# Fitting a nanobody to a PepSY domain-containing protein

A tryptophan projects from a β-strand of our target, a PepSY domain-containing protein from Planctomycetota. It shares the site with a leucine, phenylalanines and arginines, so a nanobody meets both greasy surface and positive charge. Every structure and binding effect described here is predicted by computer, and none is measured.

Target sequence: MAAQKQEEKHPDHDKPVHPQMNGIVGEQVMHQLGQPSGLLRVQVRKLWEDRYRVNIFVGVDAACATVAHSYFLVVDGEGKIVASTPKITRKY

Starting nanobody: QVQLQESGGGLVQPGGSLRLSCAASGSISSIYNLGWYRQPPGKQREWVATILREGSIYYADSVKGRFAISRDNAKNTVYLQMNDLKPEDTAVYYCNADSPSGESWGQGTQVTVSS

Structure prediction before any mutation:
Amino acid sequence: MAAQKQEEKHPDHDKPVHPQMNGIVGEQVMHQLGQPSGLLRVQVRKLWEDRYRVNIFVGVDAACATVAHSYFLVVDGEGKIVASTPKITRKY
Amino acid sequence: QVQLQESGGGLVQPGGSLRLSCAASGSISSIYNLGWYRQPPGKQREWVATILREGSIYYADSVKGRFAISRDNAKNTVYLQMNDLKPEDTAVYYCNADSPSGESWGQGTQVTVSS
């Protein structure tokens, strides 16, 4: 069973990479979407600039995992989702 | 995980054109994001263009209006048409695929724009 991954903590303002941003983005997706039955993993991938892909894996175990939802996101500098494709709507 | 191989790079004069191809080892129709990145000499890799599975296309400001990304799902190939090339476009160009199973990168193809 896959647990939701925590990014490496990176609180320093003078570095260009913000690993905890992935956690912030993933939590917002889940807050808006709700938690599906059989949640295995919330995968957050930074793409370019302030753009992300979030994949929500579900299943009884990792061998049977499928992607229930996938979102392309635009976020602001604080990690707030300002646009999503498709639009995130509560489903759980 | 899909494997990617770029081709079409080379030496070109300013104002010229090149078309890059990225051949995938499997179907690209289910891949969420397909894109091109580049690494100029002595600089960090930077994003160039992306085409999403749902068809939306995005470009870096520096290439907008000059470059065009496209794909051919039947051939499992992604293209980057590069027009009005400038010395600043000199870089190794990388194809990238982002899928649920992981991120894939090609080995890169060199583009050199020089008079």

In the starting model, the nanobody's CDR2 loop and framework W47 cover target W48 and F72. CDR1 meets target R53, while CDR3 reaches target Q43, R45, F57 and V67. Each design is made from, and compared with, the best design so far.

## Design 1: D98Y and E103Q

With D98Y and E103Q in CDR3, the modelled interaction gets much weaker. Binder D98 originally forms a salt bridge with target R45, which binder E103 just grazes. The variant cannot be placed reliably. Removing two negative charges near an arginine is a plausible cause, though their effects cannot be separated.

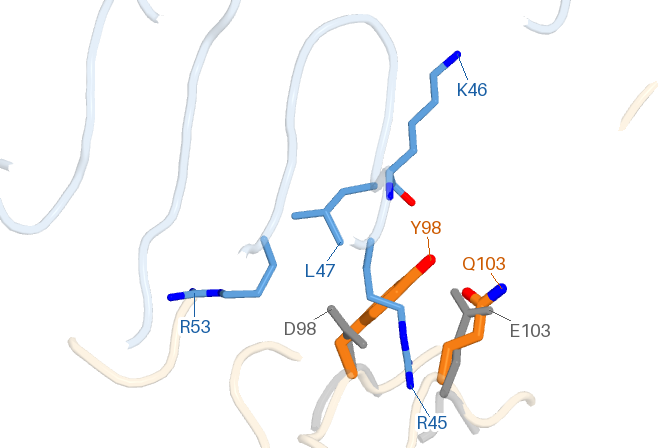
D98Y and E103Q are overlaid on the earlier pose, with old side chains gray, new ones orange, and target R45, K46, L47 and R53 blue. These views use one predicted model apiece and draw its polar contacts as dashes; the description keeps to bonds found in a majority of the models.

## Design 2: Y58F and G102D

Pairing Y58F in CDR2 with G102D in CDR3 is predicted to be harmful. Binder Y58 lies against target W48 and F72, whereas F58 keeps only W48, and D102 finds no lasting partner. The nanobody shifts, gaining salt bridges to target R45 and R53, but binder Y32 loses its hydrogen bond to target R53 and its contacts with N55 and S70. The added charge pairs apparently do not compensate.

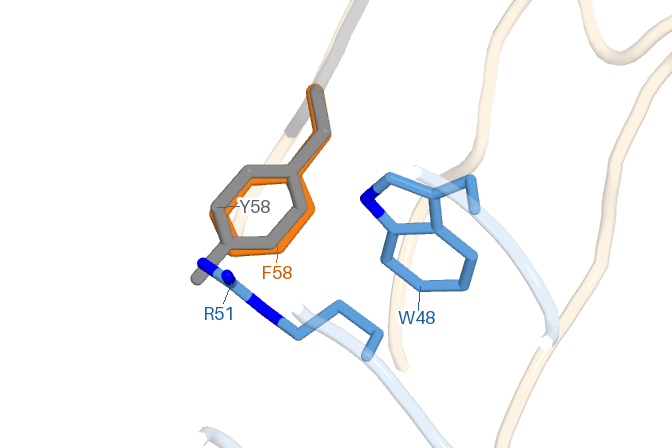
Y58F appears beside target W48 and R51, with the old binder overlaid on the new pose.

## Design 3: L52Y and E103Q

The modelled interface deteriorates sharply with L52Y and E103Q. Binder L52 in CDR2 originally rests on target F72, and binder E103 brushes target R45. No dependable pose emerges afterwards, so added bulk, lost charge or both could be responsible.

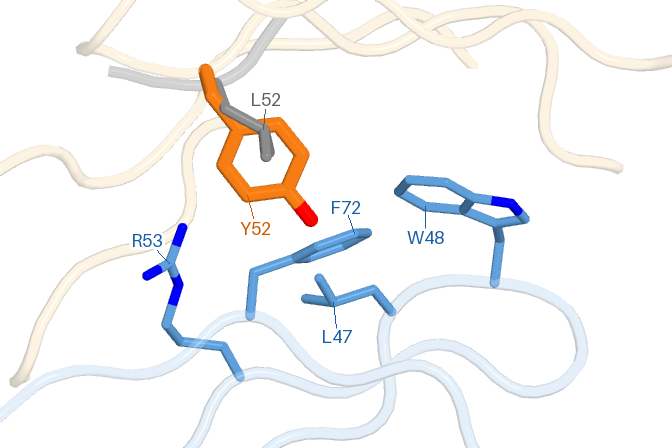
L52Y is overlaid on the earlier pose near target L47, W48, R53 and F72.

## Design 4: Y58N

Y58N is predicted to be very harmful. A short polar amide replaces the ring that spans target W48 and F72, and the nanobody's placement becomes uncertain. Asparagine probably offers these aromatics too little surface.

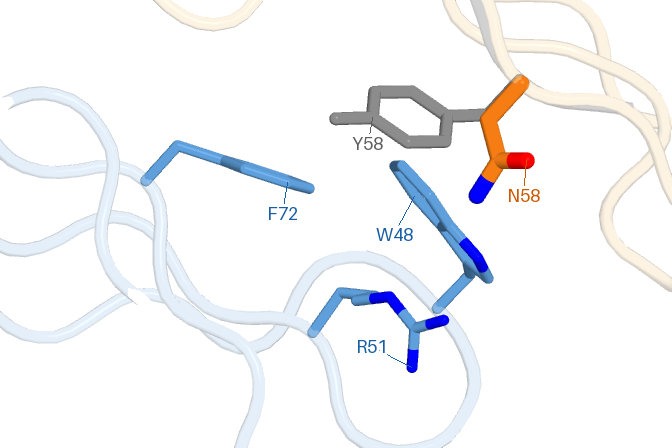
Y58N is overlaid on the earlier pose beside target W48, R51 and F72.

## Design 5: N33K

N33K in CDR1 makes the modelled interaction far weaker. Binder N33 touches target L47 and hydrogen-bonds to target R53, while the lysine variant has no reliable pose. A longer, positive side chain may both crowd and repel the arginine.

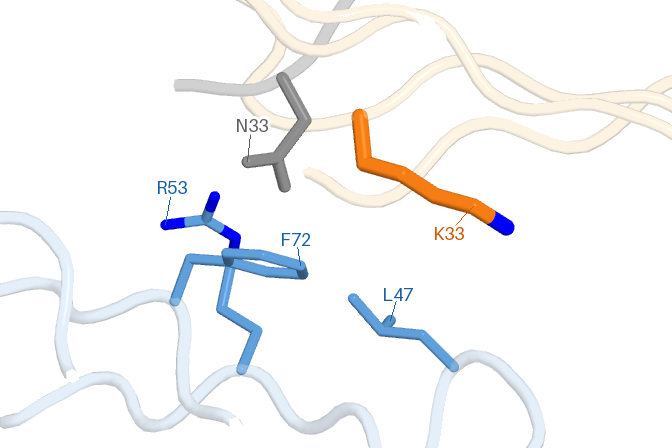
N33K is shown with target L47, R53 and F72.

## Design 6: R53K and N96W

With binder substitutions R53K and N96W, the modelled interface improves. Position 53 in CDR2 makes no persistent contact before or after. In CDR3, N96 also lacks a partner, but W96 reaches target L47. Covering that leucine with a large ring may explain the gain, although neither substitution is tested alone. Both are carried forward.

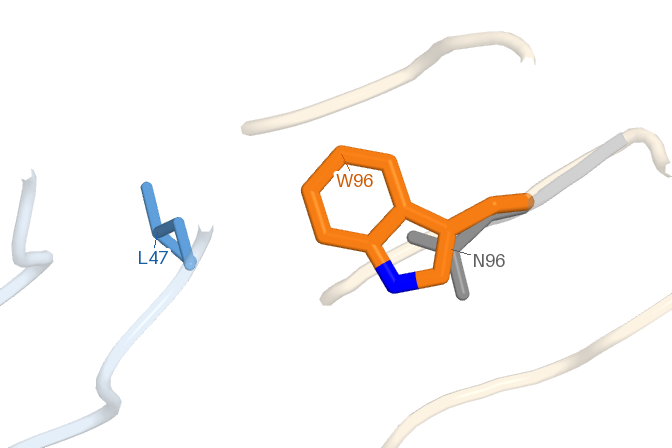
N96W appears beside target L47, with the old binder overlaid on the new pose.

## Design 7: Y32I

The modelled interaction gets much weaker with Y32I. In the best design so far, this CDR1 tyrosine lies along target R53 and S70, and its backbone hydrogen-bonds to that arginine. The variant has no trustworthy pose, perhaps because branched isoleucine cannot replace a flat ring against arginine.

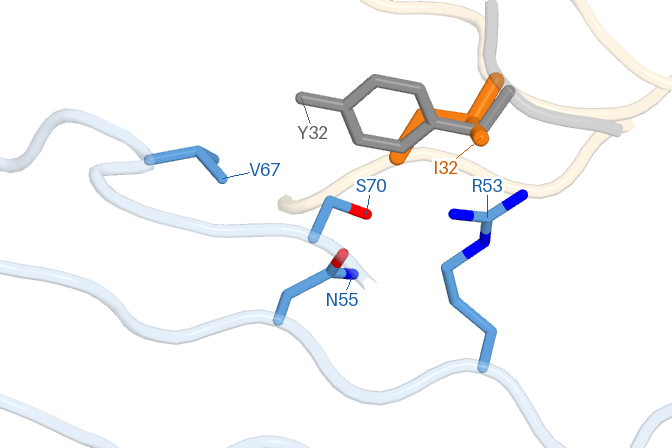
Y32I is shown with target R53, N55, V67 and S70.

## Design 8: E54I

E54I in CDR2 is predicted to do substantial harm. In the best design so far, binder E54 forms a salt bridge with target R53. Isoleucine cannot supply that charge, which may be why the model no longer settles on a placement.

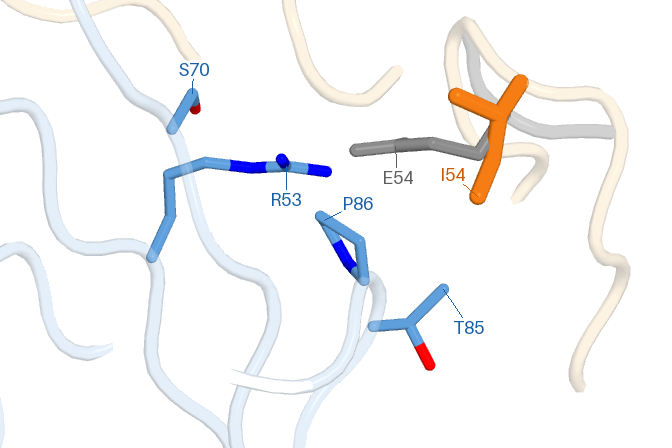
E54I is overlaid on the earlier pose near target R53, S70, T85 and P86.

## Design 9: Y58S

With Y58S, the modelled interface deteriorates badly. Serine only skims target W48 and loses target F72. Since phenylalanine, even alongside another substitution, costs less than asparagine or serine, binder position 58 seems to need an aromatic ring.

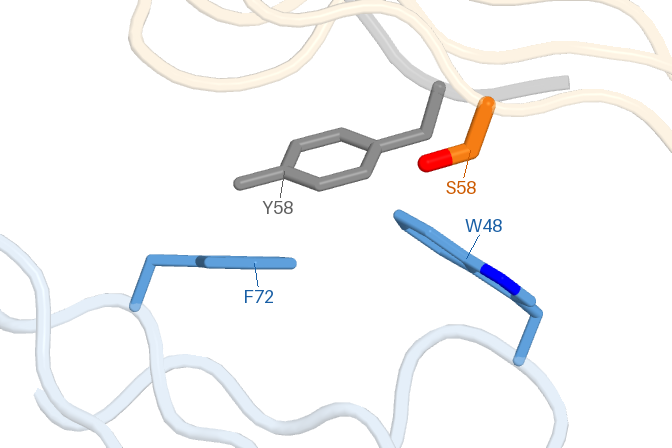
Y58S is shown with target W48 and F72.

## Design 10: T50W

T50W in CDR2 greatly weakens the modelled interaction. The small threonine already sits against target W48, and the variant cannot be positioned with confidence. Binder W47 and Y58 touch the same target ring, so there is probably no room for another tryptophan.

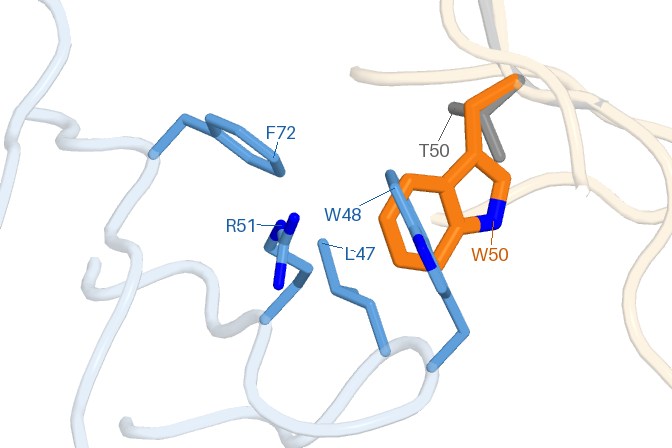
T50W is overlaid on the earlier pose beside target L47, W48, R51 and F72.

## Design 11: E103Y

E103Y is predicted to be strongly harmful. In the best design so far, binder E103 pairs with K15 in a target loop. Neutral tyrosine cannot keep this salt bridge, a likely reason why no clear pose remains.

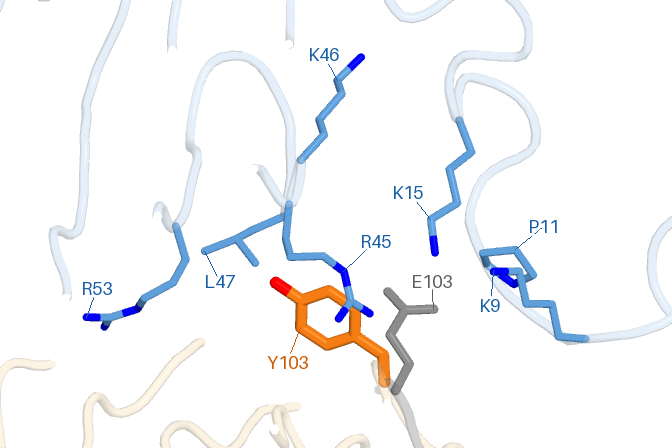
E103Y is overlaid on the earlier pose near target residues including K9, K15 and R45.

## Design 12: N33R

The modelled interface deteriorates severely with N33R. Asparagine's contacts with target L47 and R53 give way to an uncertain placement. As with lysine, length and positive charge appear ill suited to a spot beside arginine.

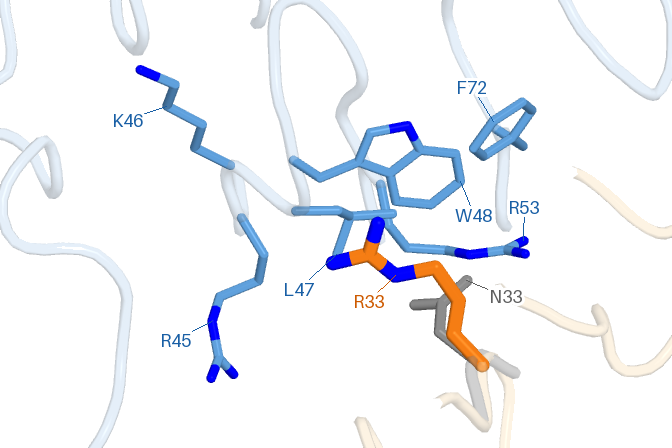
N33R is overlaid on the earlier pose among target residues including L47, W48 and R53.

## Design 13: N33E and D98Y

Together, N33E and D98Y make the modelled interaction much weaker. Binder E33 keeps contact with target L47 and forms a salt bridge with target R53. Binder Y98 hydrogen-bonds to target Q43 and N55 and leans on both arginines, but the salt bridge to target R45 is gone. These contacts belong to a different pose, and however attractive they look, they do not tell us which substitution does the damage.

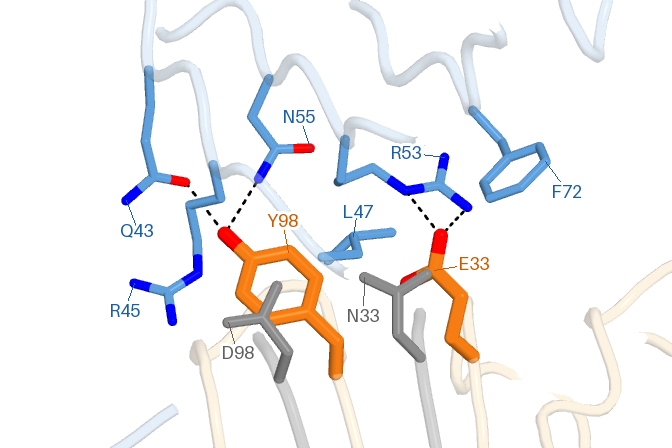
N33E and D98Y are shown with target Q43, R45, L47, R53, N55 and F72.

## Design 14: N33F

N33F is predicted to be highly harmful. The nanobody shifts, and the new ring meets target W48 and F72 in place of L47 and R53. Aromatic contact seems a poor exchange for a compact polar partner to the arginine.

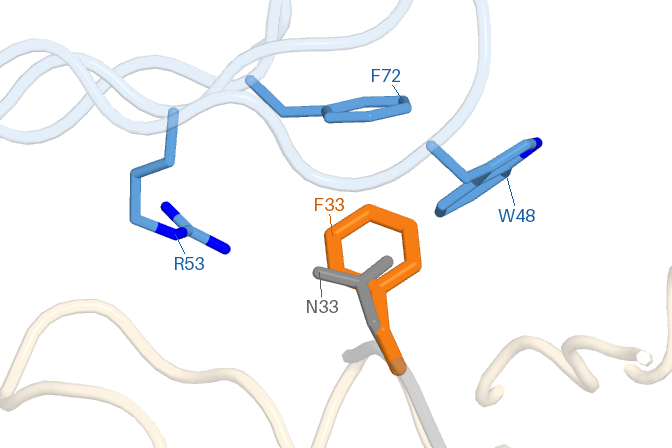
N33F appears with target W48, R53 and F72, with the old binder overlaid on the new pose.

## Design 15: P100L

With P100L in CDR3, the modelled interaction gets weaker. Proline nestles against target F57 and V67, and its backbone hydrogen-bonds to target Q43. Leucine retains only V67 in a shifted pose, suggesting that proline's rigid ring holds the loop in a useful shape.

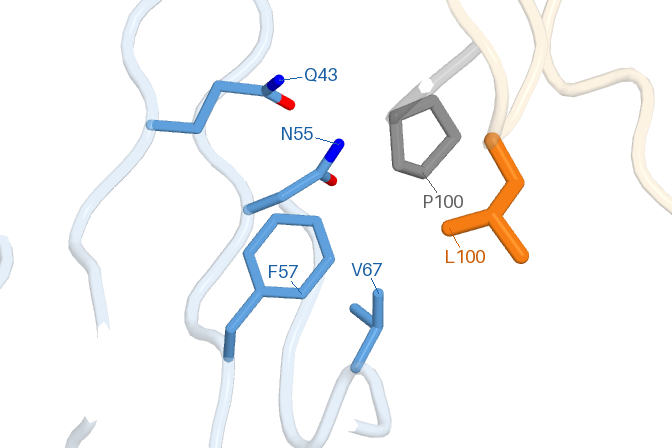
P100L is shown with target Q43, N55, F57 and V67.

## Design 16: E54H and G102R

Under E54H and G102R, the modelled interface deteriorates greatly. The first removes the acid paired with target R53, and the second puts an arginine where glycine grazes target R45. Both plausibly worsen the charge match, but without a credible pose this remains a guess.

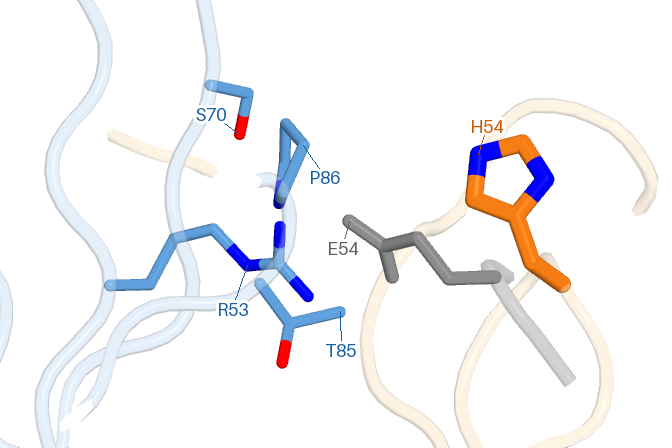
E54H is overlaid on the earlier pose near target R53, S70, T85 and P86.

## Design 17: L52Y

On its own, L52Y is predicted to be very harmful. Leucine's contact with target F72 again gives way to an unresolved placement, this time without E103Q. Tyrosine is probably too large for the space.

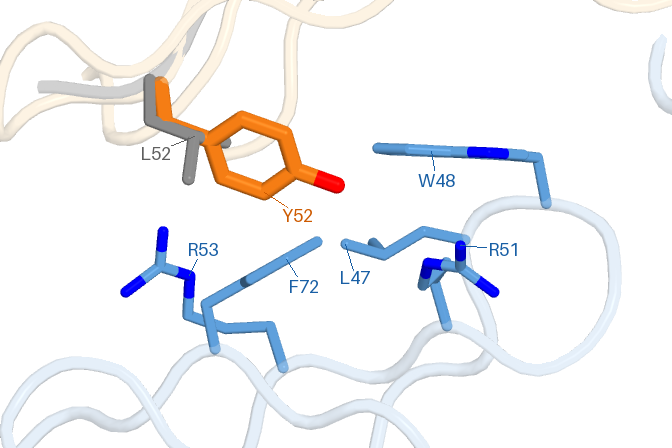
L52Y is overlaid on the earlier pose among target residues including W48, R53 and F72.

## Design 18: L52I

L52I makes the modelled interaction stronger. Isoleucine touches target F72 as leucine does, while the pose shifts and binder P100 gains contact with target N55. The two side chains are equal in size but branch differently, so the benefit probably comes from shape. L52I is carried forward.

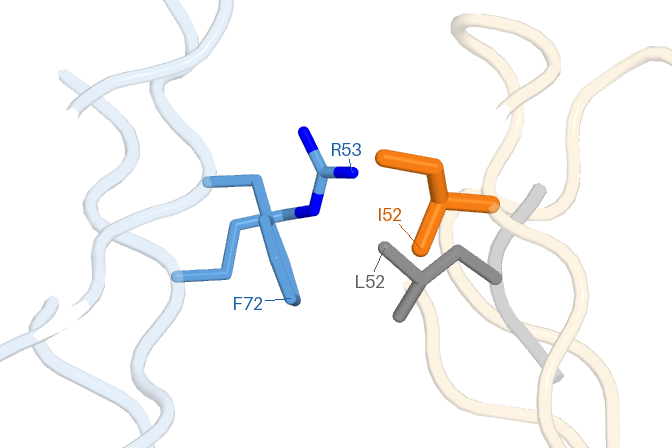
L52I is shown with target R53 and F72.

## Design 19: N33D

N33D is predicted to be helpful, and it is kept. The hydrogen bond to target R53 becomes a salt bridge, while contact with target L47 is lost. Elsewhere, binder Y37 gains target K15 and binder R45 gains target D14, although binder Y32 and P100 no longer rest against target R53 and N55, respectively. Aspartate likely suits the spot because it adds negative charge without adding length.

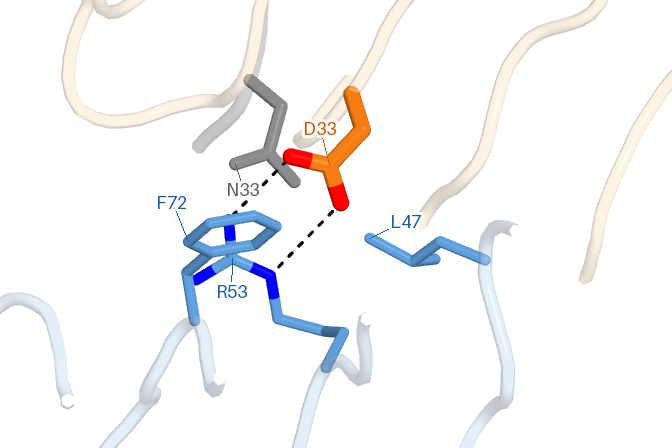
N33D is shown with target L47, R53 and F72.

## The resulting nanobody

The best design overall carries N33D, L52I, R53K and N96W. Its modelled interaction is far stronger than that of the start, and its interface is predicted with confidence.

Final sequence: QVQLQESGGGLVQPGGSLRLSCAASGSISSIYDLGWYRQPPGKQREWVATIIKEGSIYYADSVKGRFAISRDNAKNTVYLQMNDLKPEDTAVYYCWADSPSGESWGQGTQVTVSS

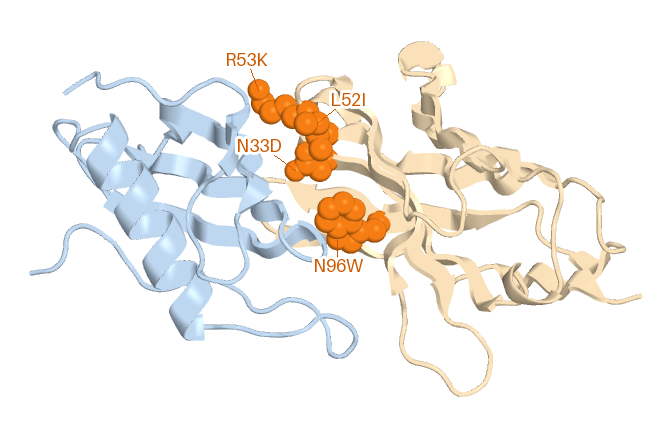
The final complex shows the target in pale blue and the binder in pale orange, with substituted side chains as orange spheres.

## What this target wants from a binder

The predictions favor acids facing the target's positive residues: binder D33 and E54 at target R53, binder D98 at target R45, and binder E103 at target K15. Every design that removes one of the three original acids fares much worse, although D98 is never changed alone. Position 33 does best short and negative, rather than long, positive or aromatic.

Around target W48 and F72, the models favor closely fitted side chains: a tyrosine at binder position 58, an isoleucine at 52 and a small threonine at 50, alongside framework W47. They disfavor shrinking 58 or putting large rings at 50 or 52.

Elsewhere, they favor keeping binder Y32 near target N55 and binder P100 against target F57 and V67. A tryptophan at binder position 96 covering target L47 also looks useful, with the caveat that it arrives together with R53K.